User: The target is a bacterial macro domain-containing protein: MIREVEGDILLSGAQVIAHGIAPQDHFDSGLALALRERWPSMVRDYRHAAHARAPEPGGIWVWAGVDEQGKTQCIVNLITQGMLHSGRSAKPGKASLEDVGHALRELARYVRSEGVSSLALPCVATGVGGLDWSEVKPLVVRHLGDLEIPVILYEVYRKGVAAEEKLA

My starting minibinder is: MRFRLRLGERVSFVSPNGTVSAELSPSGRTVRVEVDGIRYSITSPYREGDRVYFPIYVYDEDDDVTEFLIELR

Folding the sequences together gives this model.
């Protein structure tokens, strides 16, 4: 059941937060930077994994961290973009609807197989990824719309504002 | 370090910060970890040849990381 909200996704109470990235993403801007600041261990682990065995566009990369107090956060990184190479450097390239669709399907599969109780995600692939939300939202509805859990779609970012998610 | 498990098996091992108990999820797609007061993370499994590995990262007080791999057999 998809609920559309405005707010700060980093304040979400959902069990899983998903977002879009590239195979060798450095988390340098936008939501990715906010995630790096909040969960630096995830970015370190991703950098390690991506160096040796970068995930493929259309896939997902799951990270679940637990602090000393036993507080957990699971983040599903949707690989929605490829890499753009220029000379000796590489940076996230543009997303494709095919990769977004495949990654959303893998996210739904993960939700079902692991018994995820709630999920939050933003307008994936529409920032650096360059896709139009009008093209992406139908894929979100198609792949996540029949999940029998709260799916909280953050359509409008409002820094510092906790959205009404109605998770329990 | 690497530990080979079938579905339904559990392993306990000693990390620098204490004992970690781990088992594969019923779906076989992730690992479940039980610890007391230990910082850790789990990440997506990866395939190497015919084998599938589930990483567990355990962090000490200085943020030094020890990697443990659970291998599905």

How does it sit?

Model: Binder residues 40 to 44 run along a target strand, with backbone hydrogen bonds to the target's Val62, Ala64 and Val66. Neighbouring binder side chains reach the target's helices at Asp45, Arg109 and Glu114. All structures and binding changes here are computed predictions, not measurements.

User: Binder Ser44 rests on target Trp61 and hydrogen-bonds to Val62's backbone. Does serine 44 to aspartate disrupt association?

Model: Yes, predicted association is severely disrupted, and no reliable pose emerges. A carboxylate probably cannot replace a hydroxyl that donates to the target's backbone.

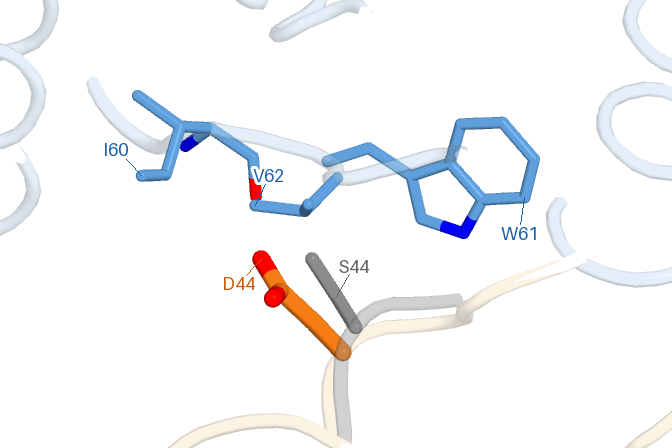
Serine 44 to aspartate by target Trp61 and Val62, with the old side chain gray, the new orange and target residues blue. Only one of the repeated predictions is pictured each time, with dashes for its possible hydrogen bonds; some don't hold up in repeat predictions, and the text doesn't count them.

User: Binder Ser41 hydrogen-bonds to target Asp45 and touches Trp63. Should I prioritize serine 41 to proline?

Model: No, predicted binding falls sharply, leaving the placement uncertain. Proline lacks the hydroxyl and probably distorts the pairing strand.

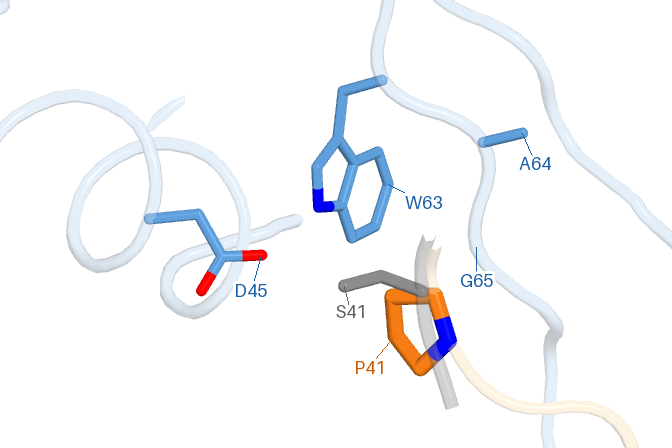
Serine 41 to proline near target Asp45 and Trp63.

User: Binder Tyr59 lies against target Ser41 and hydrogen-bonds to Asp45. Evaluate tyrosine 59 to leucine.

Model: A much worse binder in the prediction, with no dependable pose. Leucine is shorter and cannot make that hydrogen bond, which may explain the loss.

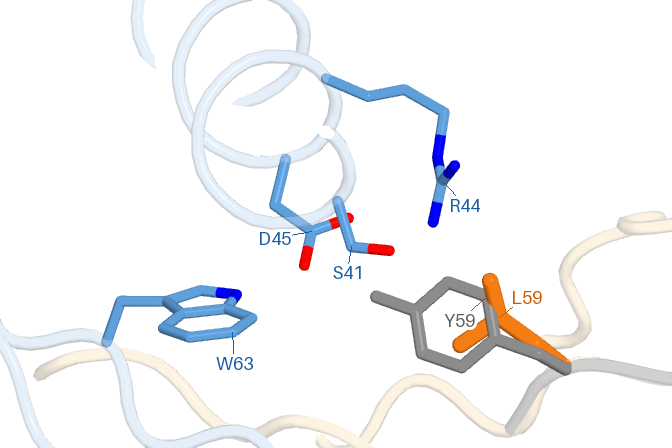
Tyrosine 59 to leucine, overlaid on the parent's pose, near target Ser41 and Asp45.

User: I might order arginine 29 to serine, threonine 43 to serine and tyrosine 46 to lysine together. The originals touch target Arg109, Trp61 and Arg53, respectively. Better or worse?

Model: Far worse; predicted binding drops and docking becomes uncertain. The serines offer less packing surface and lysine could repel target Arg53, but no single mutation can be blamed.

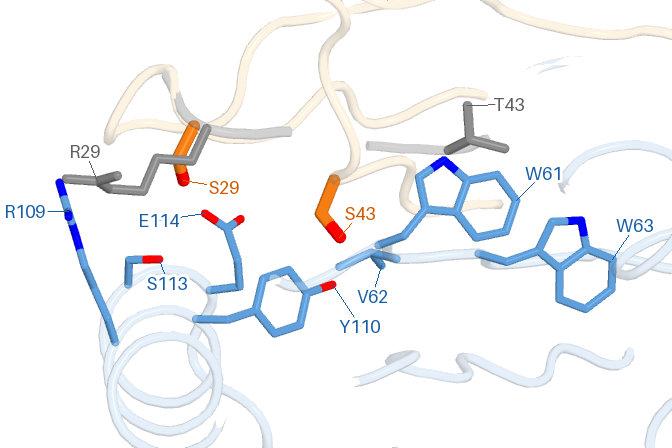
Arginine 29 and threonine 43 to serine, overlaid on the parent's pose, near target Arg109 and Trp61.

User: Binder Tyr40 pairs backbones with target Val66 and packs against it. Does tyrosine 40 to phenylalanine disrupt association?

Model: Yes, strongly, in the prediction, which settles on no trustworthy arrangement. The contacts don't explain this, since phenylalanine retains both backbone and ring.

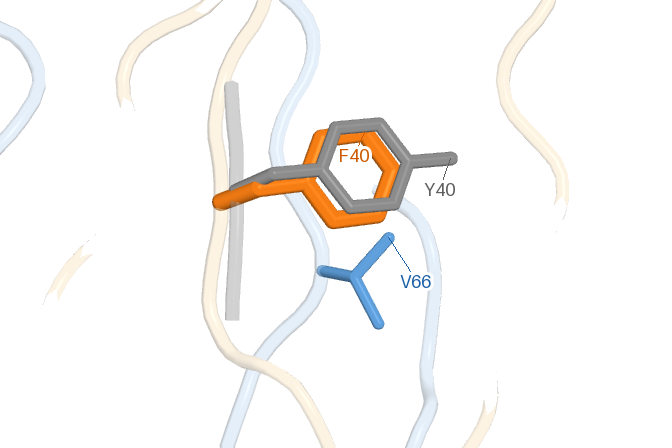
Tyrosine 40 to phenylalanine beside target Val66.

User: Back to binder Ser41, which contacts target Asp45 and Trp63. Should I prioritize serine 41 to aspartate?

Model: No, expected binding falls steeply, without a credible pose. A likely hydrogen-bond donor becomes a negative charge facing the target's negative Asp45.

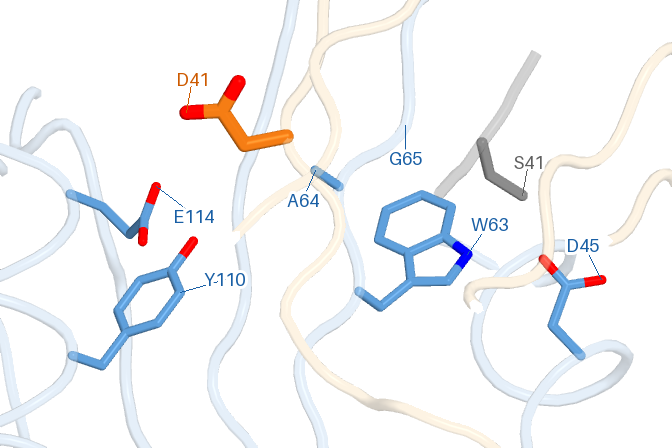
Serine 41 to aspartate, overlaid on the parent's pose, near target Asp45 and Trp63.

User: Binder Ser27 hydrogen-bonds to target Glu114, and Tyr46 leans on target Arg53. Evaluate serine 27 to glycine with tyrosine 46 to alanine.

Model: A far worse predicted binder, with no clear placement. Losing the hydroxyl, the ring or both could be responsible.

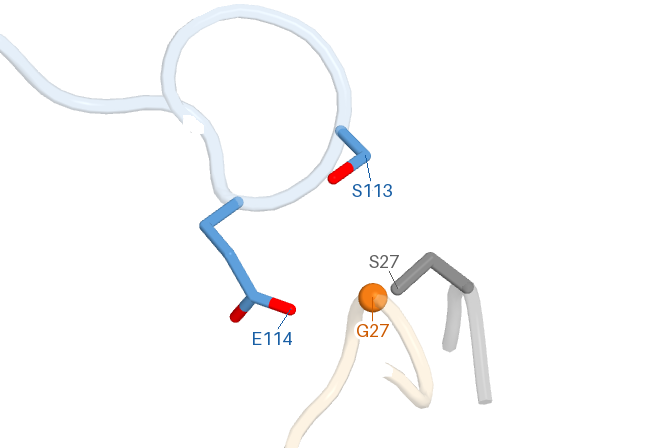
Serine 27 to glycine near target Ser113 and Glu114.

User: What about ordering glycine 8 to glutamate, asparagine 17 to arginine and threonine 43 to valine? Only Thr43 steadily touches the target, at Trp61.

Model: Better; predicted binding improves, and this becomes the parent sequence. Binder Val43 touches both target Trp61 and Trp63, although binder Ile42 stops packing against target Ala64. Glu8 and Arg17 make no lasting contact. Replacing a hydroxyl with a methyl plausibly suits the tryptophans, but valine's contribution isn't isolated.

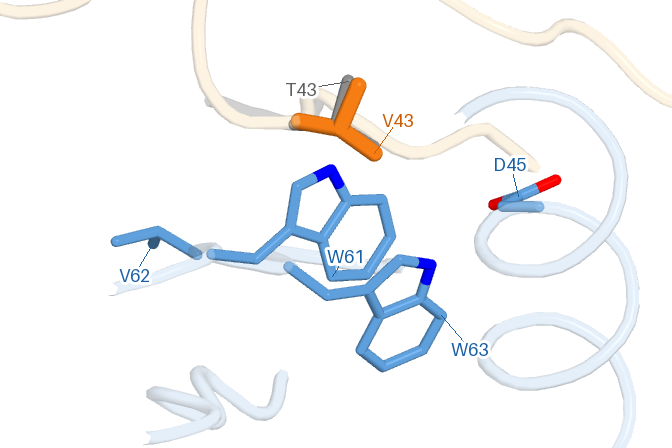
Threonine 43 to valine by target Trp61 and Trp63.

User: Binder Thr30 grazes target Glu114, Val43 meets the tryptophans, and Arg47 has a backbone hydrogen bond with target Arg53. Does combining threonine 30 to valine, valine 43 to isoleucine and arginine 47 to glutamine disrupt association?

Model: Yes, modelled association is badly disrupted and the pose is unresolved. Isoleucine might crowd the tryptophans, or valine might suit the glutamate poorly; the effects can't be separated.

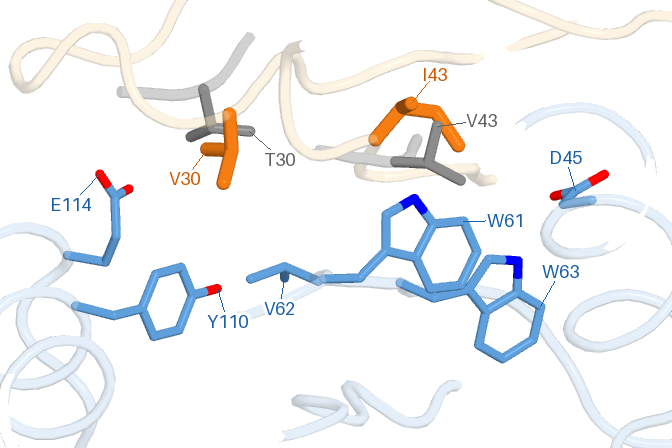
Valine 43 to isoleucine and threonine 30 to valine near target Trp61, Trp63 and Glu114.

User: Binder Ser21 has no steady target contact. Should I prioritize serine 21 to arginine?

Model: Yes, predicted binding rises, so it joins the parent sequence. Arg21 makes no steady contact either. Binder Thr30 and Arg39 gain hydrogen bonds to target Glu114 and Ser41, respectively, while binder Ser27 and Tyr59 lose packing against target Ser113 and Arg44. The benefit appears indirect.

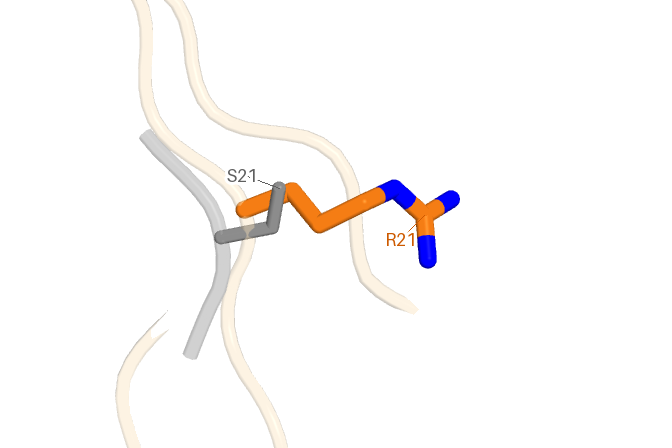
Serine 21 to arginine, with no target residue near enough to draw.

User: Evaluate arginine 17 to leucine, isoleucine 38 to glutamate and tyrosine 46 to glutamine. Arg17 has no regular contact, Ile38 brushes target Val66, Asp67 and Glu68, and Tyr46 touches target Arg53.

Model: A much worse binder by prediction, lacking a reliable pose. The new glutamate may repel the target's acidic pair, and the ring against Arg53 is gone, but the cause remains open.

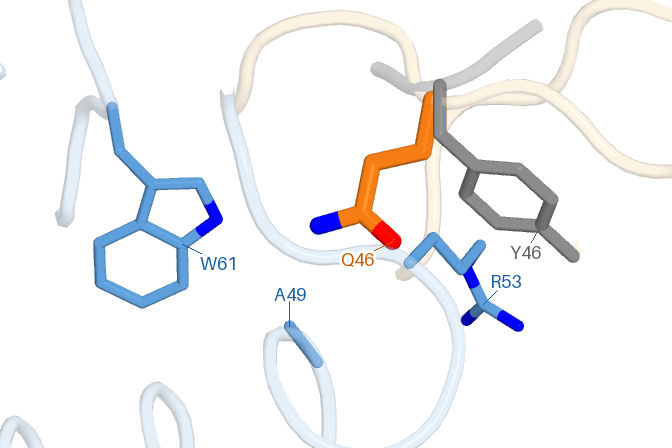
Tyrosine 46 to glutamine, overlaid on the parent's pose, near target Arg53 and Trp61.

User: I'm considering arginine 2 to lysine with tyrosine 40 to leucine. Arg2 has no steady contact; Tyr40 pairs with and packs against target Val66. Better or worse?

Model: Better; expected binding improves, and both enter the parent sequence. Binder Leu40 keeps both Val66 interactions, Lys2 makes no steady contact, and binder Arg39 stops touching target Asp67. Position 40 apparently needs neither ring nor hydroxyl here, though the contacts explain neither this gain nor phenylalanine's loss.

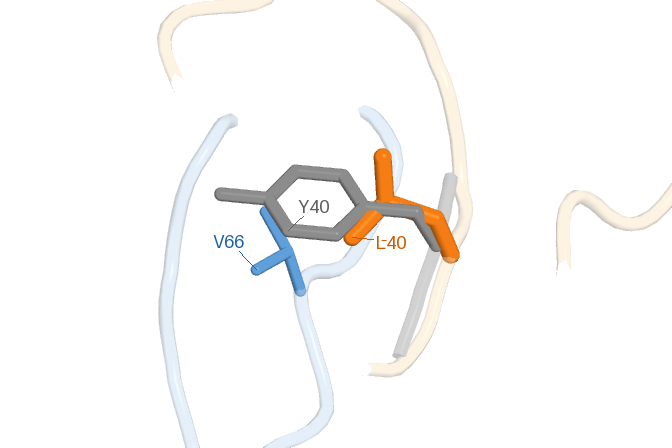
Tyrosine 40 to leucine beside target Val66.

User: Binder Arg29 packs against target Arg109 despite their like charges. Does arginine 29 to valine disrupt association?

Model: Yes, predicted association is heavily disrupted, with no convincing pose. Arginines can stack together, and that packing may outweigh repulsion. Valine, like the earlier serine, is probably too short.

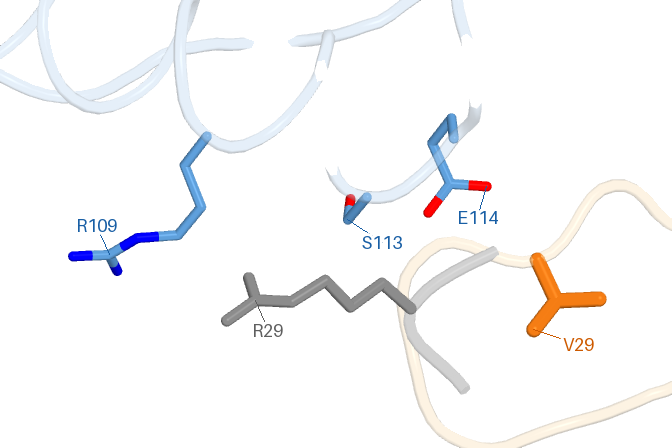
Arginine 29 to valine, overlaid on the parent's pose, near target Arg109.

User: Binder Tyr57 rests against target Asp45. Should I prioritize tyrosine 57 to asparagine?

Model: Yes, computed binding rises, and the parent sequence takes it. Asn57 only skims Asp45, while binder Arg39 regains contact with target Asp67. A smaller polar residue may let the surfaces settle together more easily.

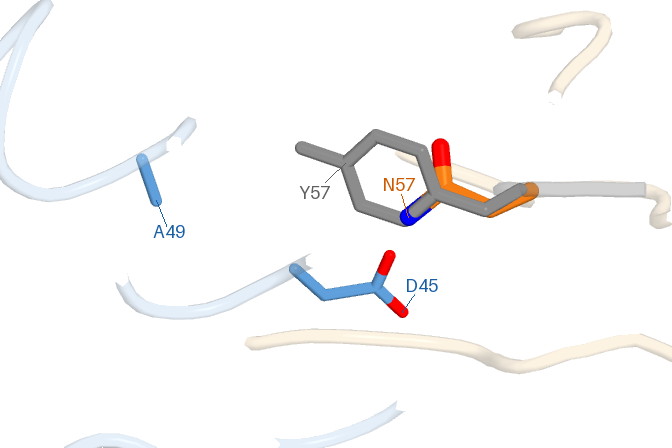
Tyrosine 57 to asparagine near target Asp45 and Ala49.

User: Binder Tyr59 touches target Ser41 and Asp45, hydrogen-bonding to the latter. Evaluate tyrosine 59 to glutamine.

Model: A far worse predicted binder, its placement unclear. Glutamine can donate hydrogen bonds yet fares poorly like leucine, suggesting tyrosine's reach and ring matter.

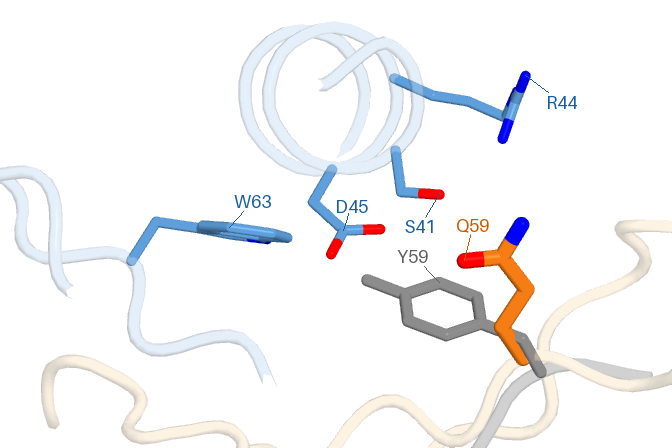
Tyrosine 59 to glutamine, overlaid on the parent's pose, near target Ser41 and Asp45.

User: Which design is best overall?

Model: The one carrying Lys2, Glu8, Arg17, Arg21, Leu40, Val43 and Asn57, with a confidently modelled interface and far better predicted binding than the start: MKFRLRLEERVSFVSPRGTVRAELSPSGRTVRVEVDGIRLSIVSPYREGDRVYFPINVYDEDDDVTEFLIELR

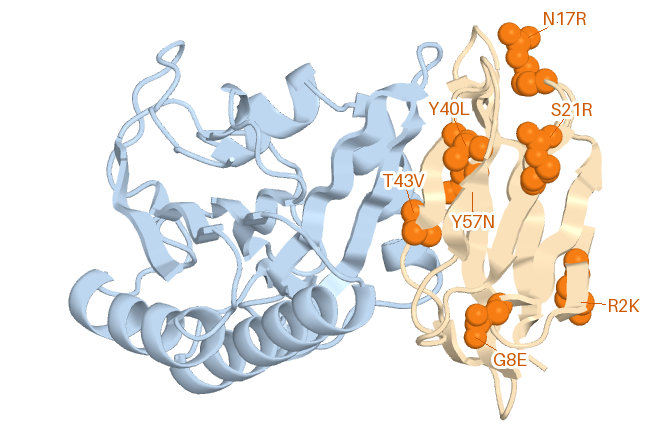
The final complex, target pale blue and binder pale orange, with mutated side chains as orange spheres.

User: What does this target want from a binder?

Model: The predictions favor backbone pairing from binder positions 40, 42 and 44 to target Val66, Ala64 and Val62. They favor serine at 44, serine at 41 and tyrosine at 59 to hydrogen-bond with target Asp45, and a long arginine at 29 against target Arg109. Position 57 does better with asparagine than tyrosine.

Less certainly, because these changed only in combinations, they favor leucine at 40, valine at 43 against the target's tryptophans, hydroxyls at 27 and 30 for target Glu114, and tyrosine at 46 against target Arg53.

They disfavor aspartate at binder positions 41 or 44, proline at 41, phenylalanine at 40, and shorter side chains at 29 or 59.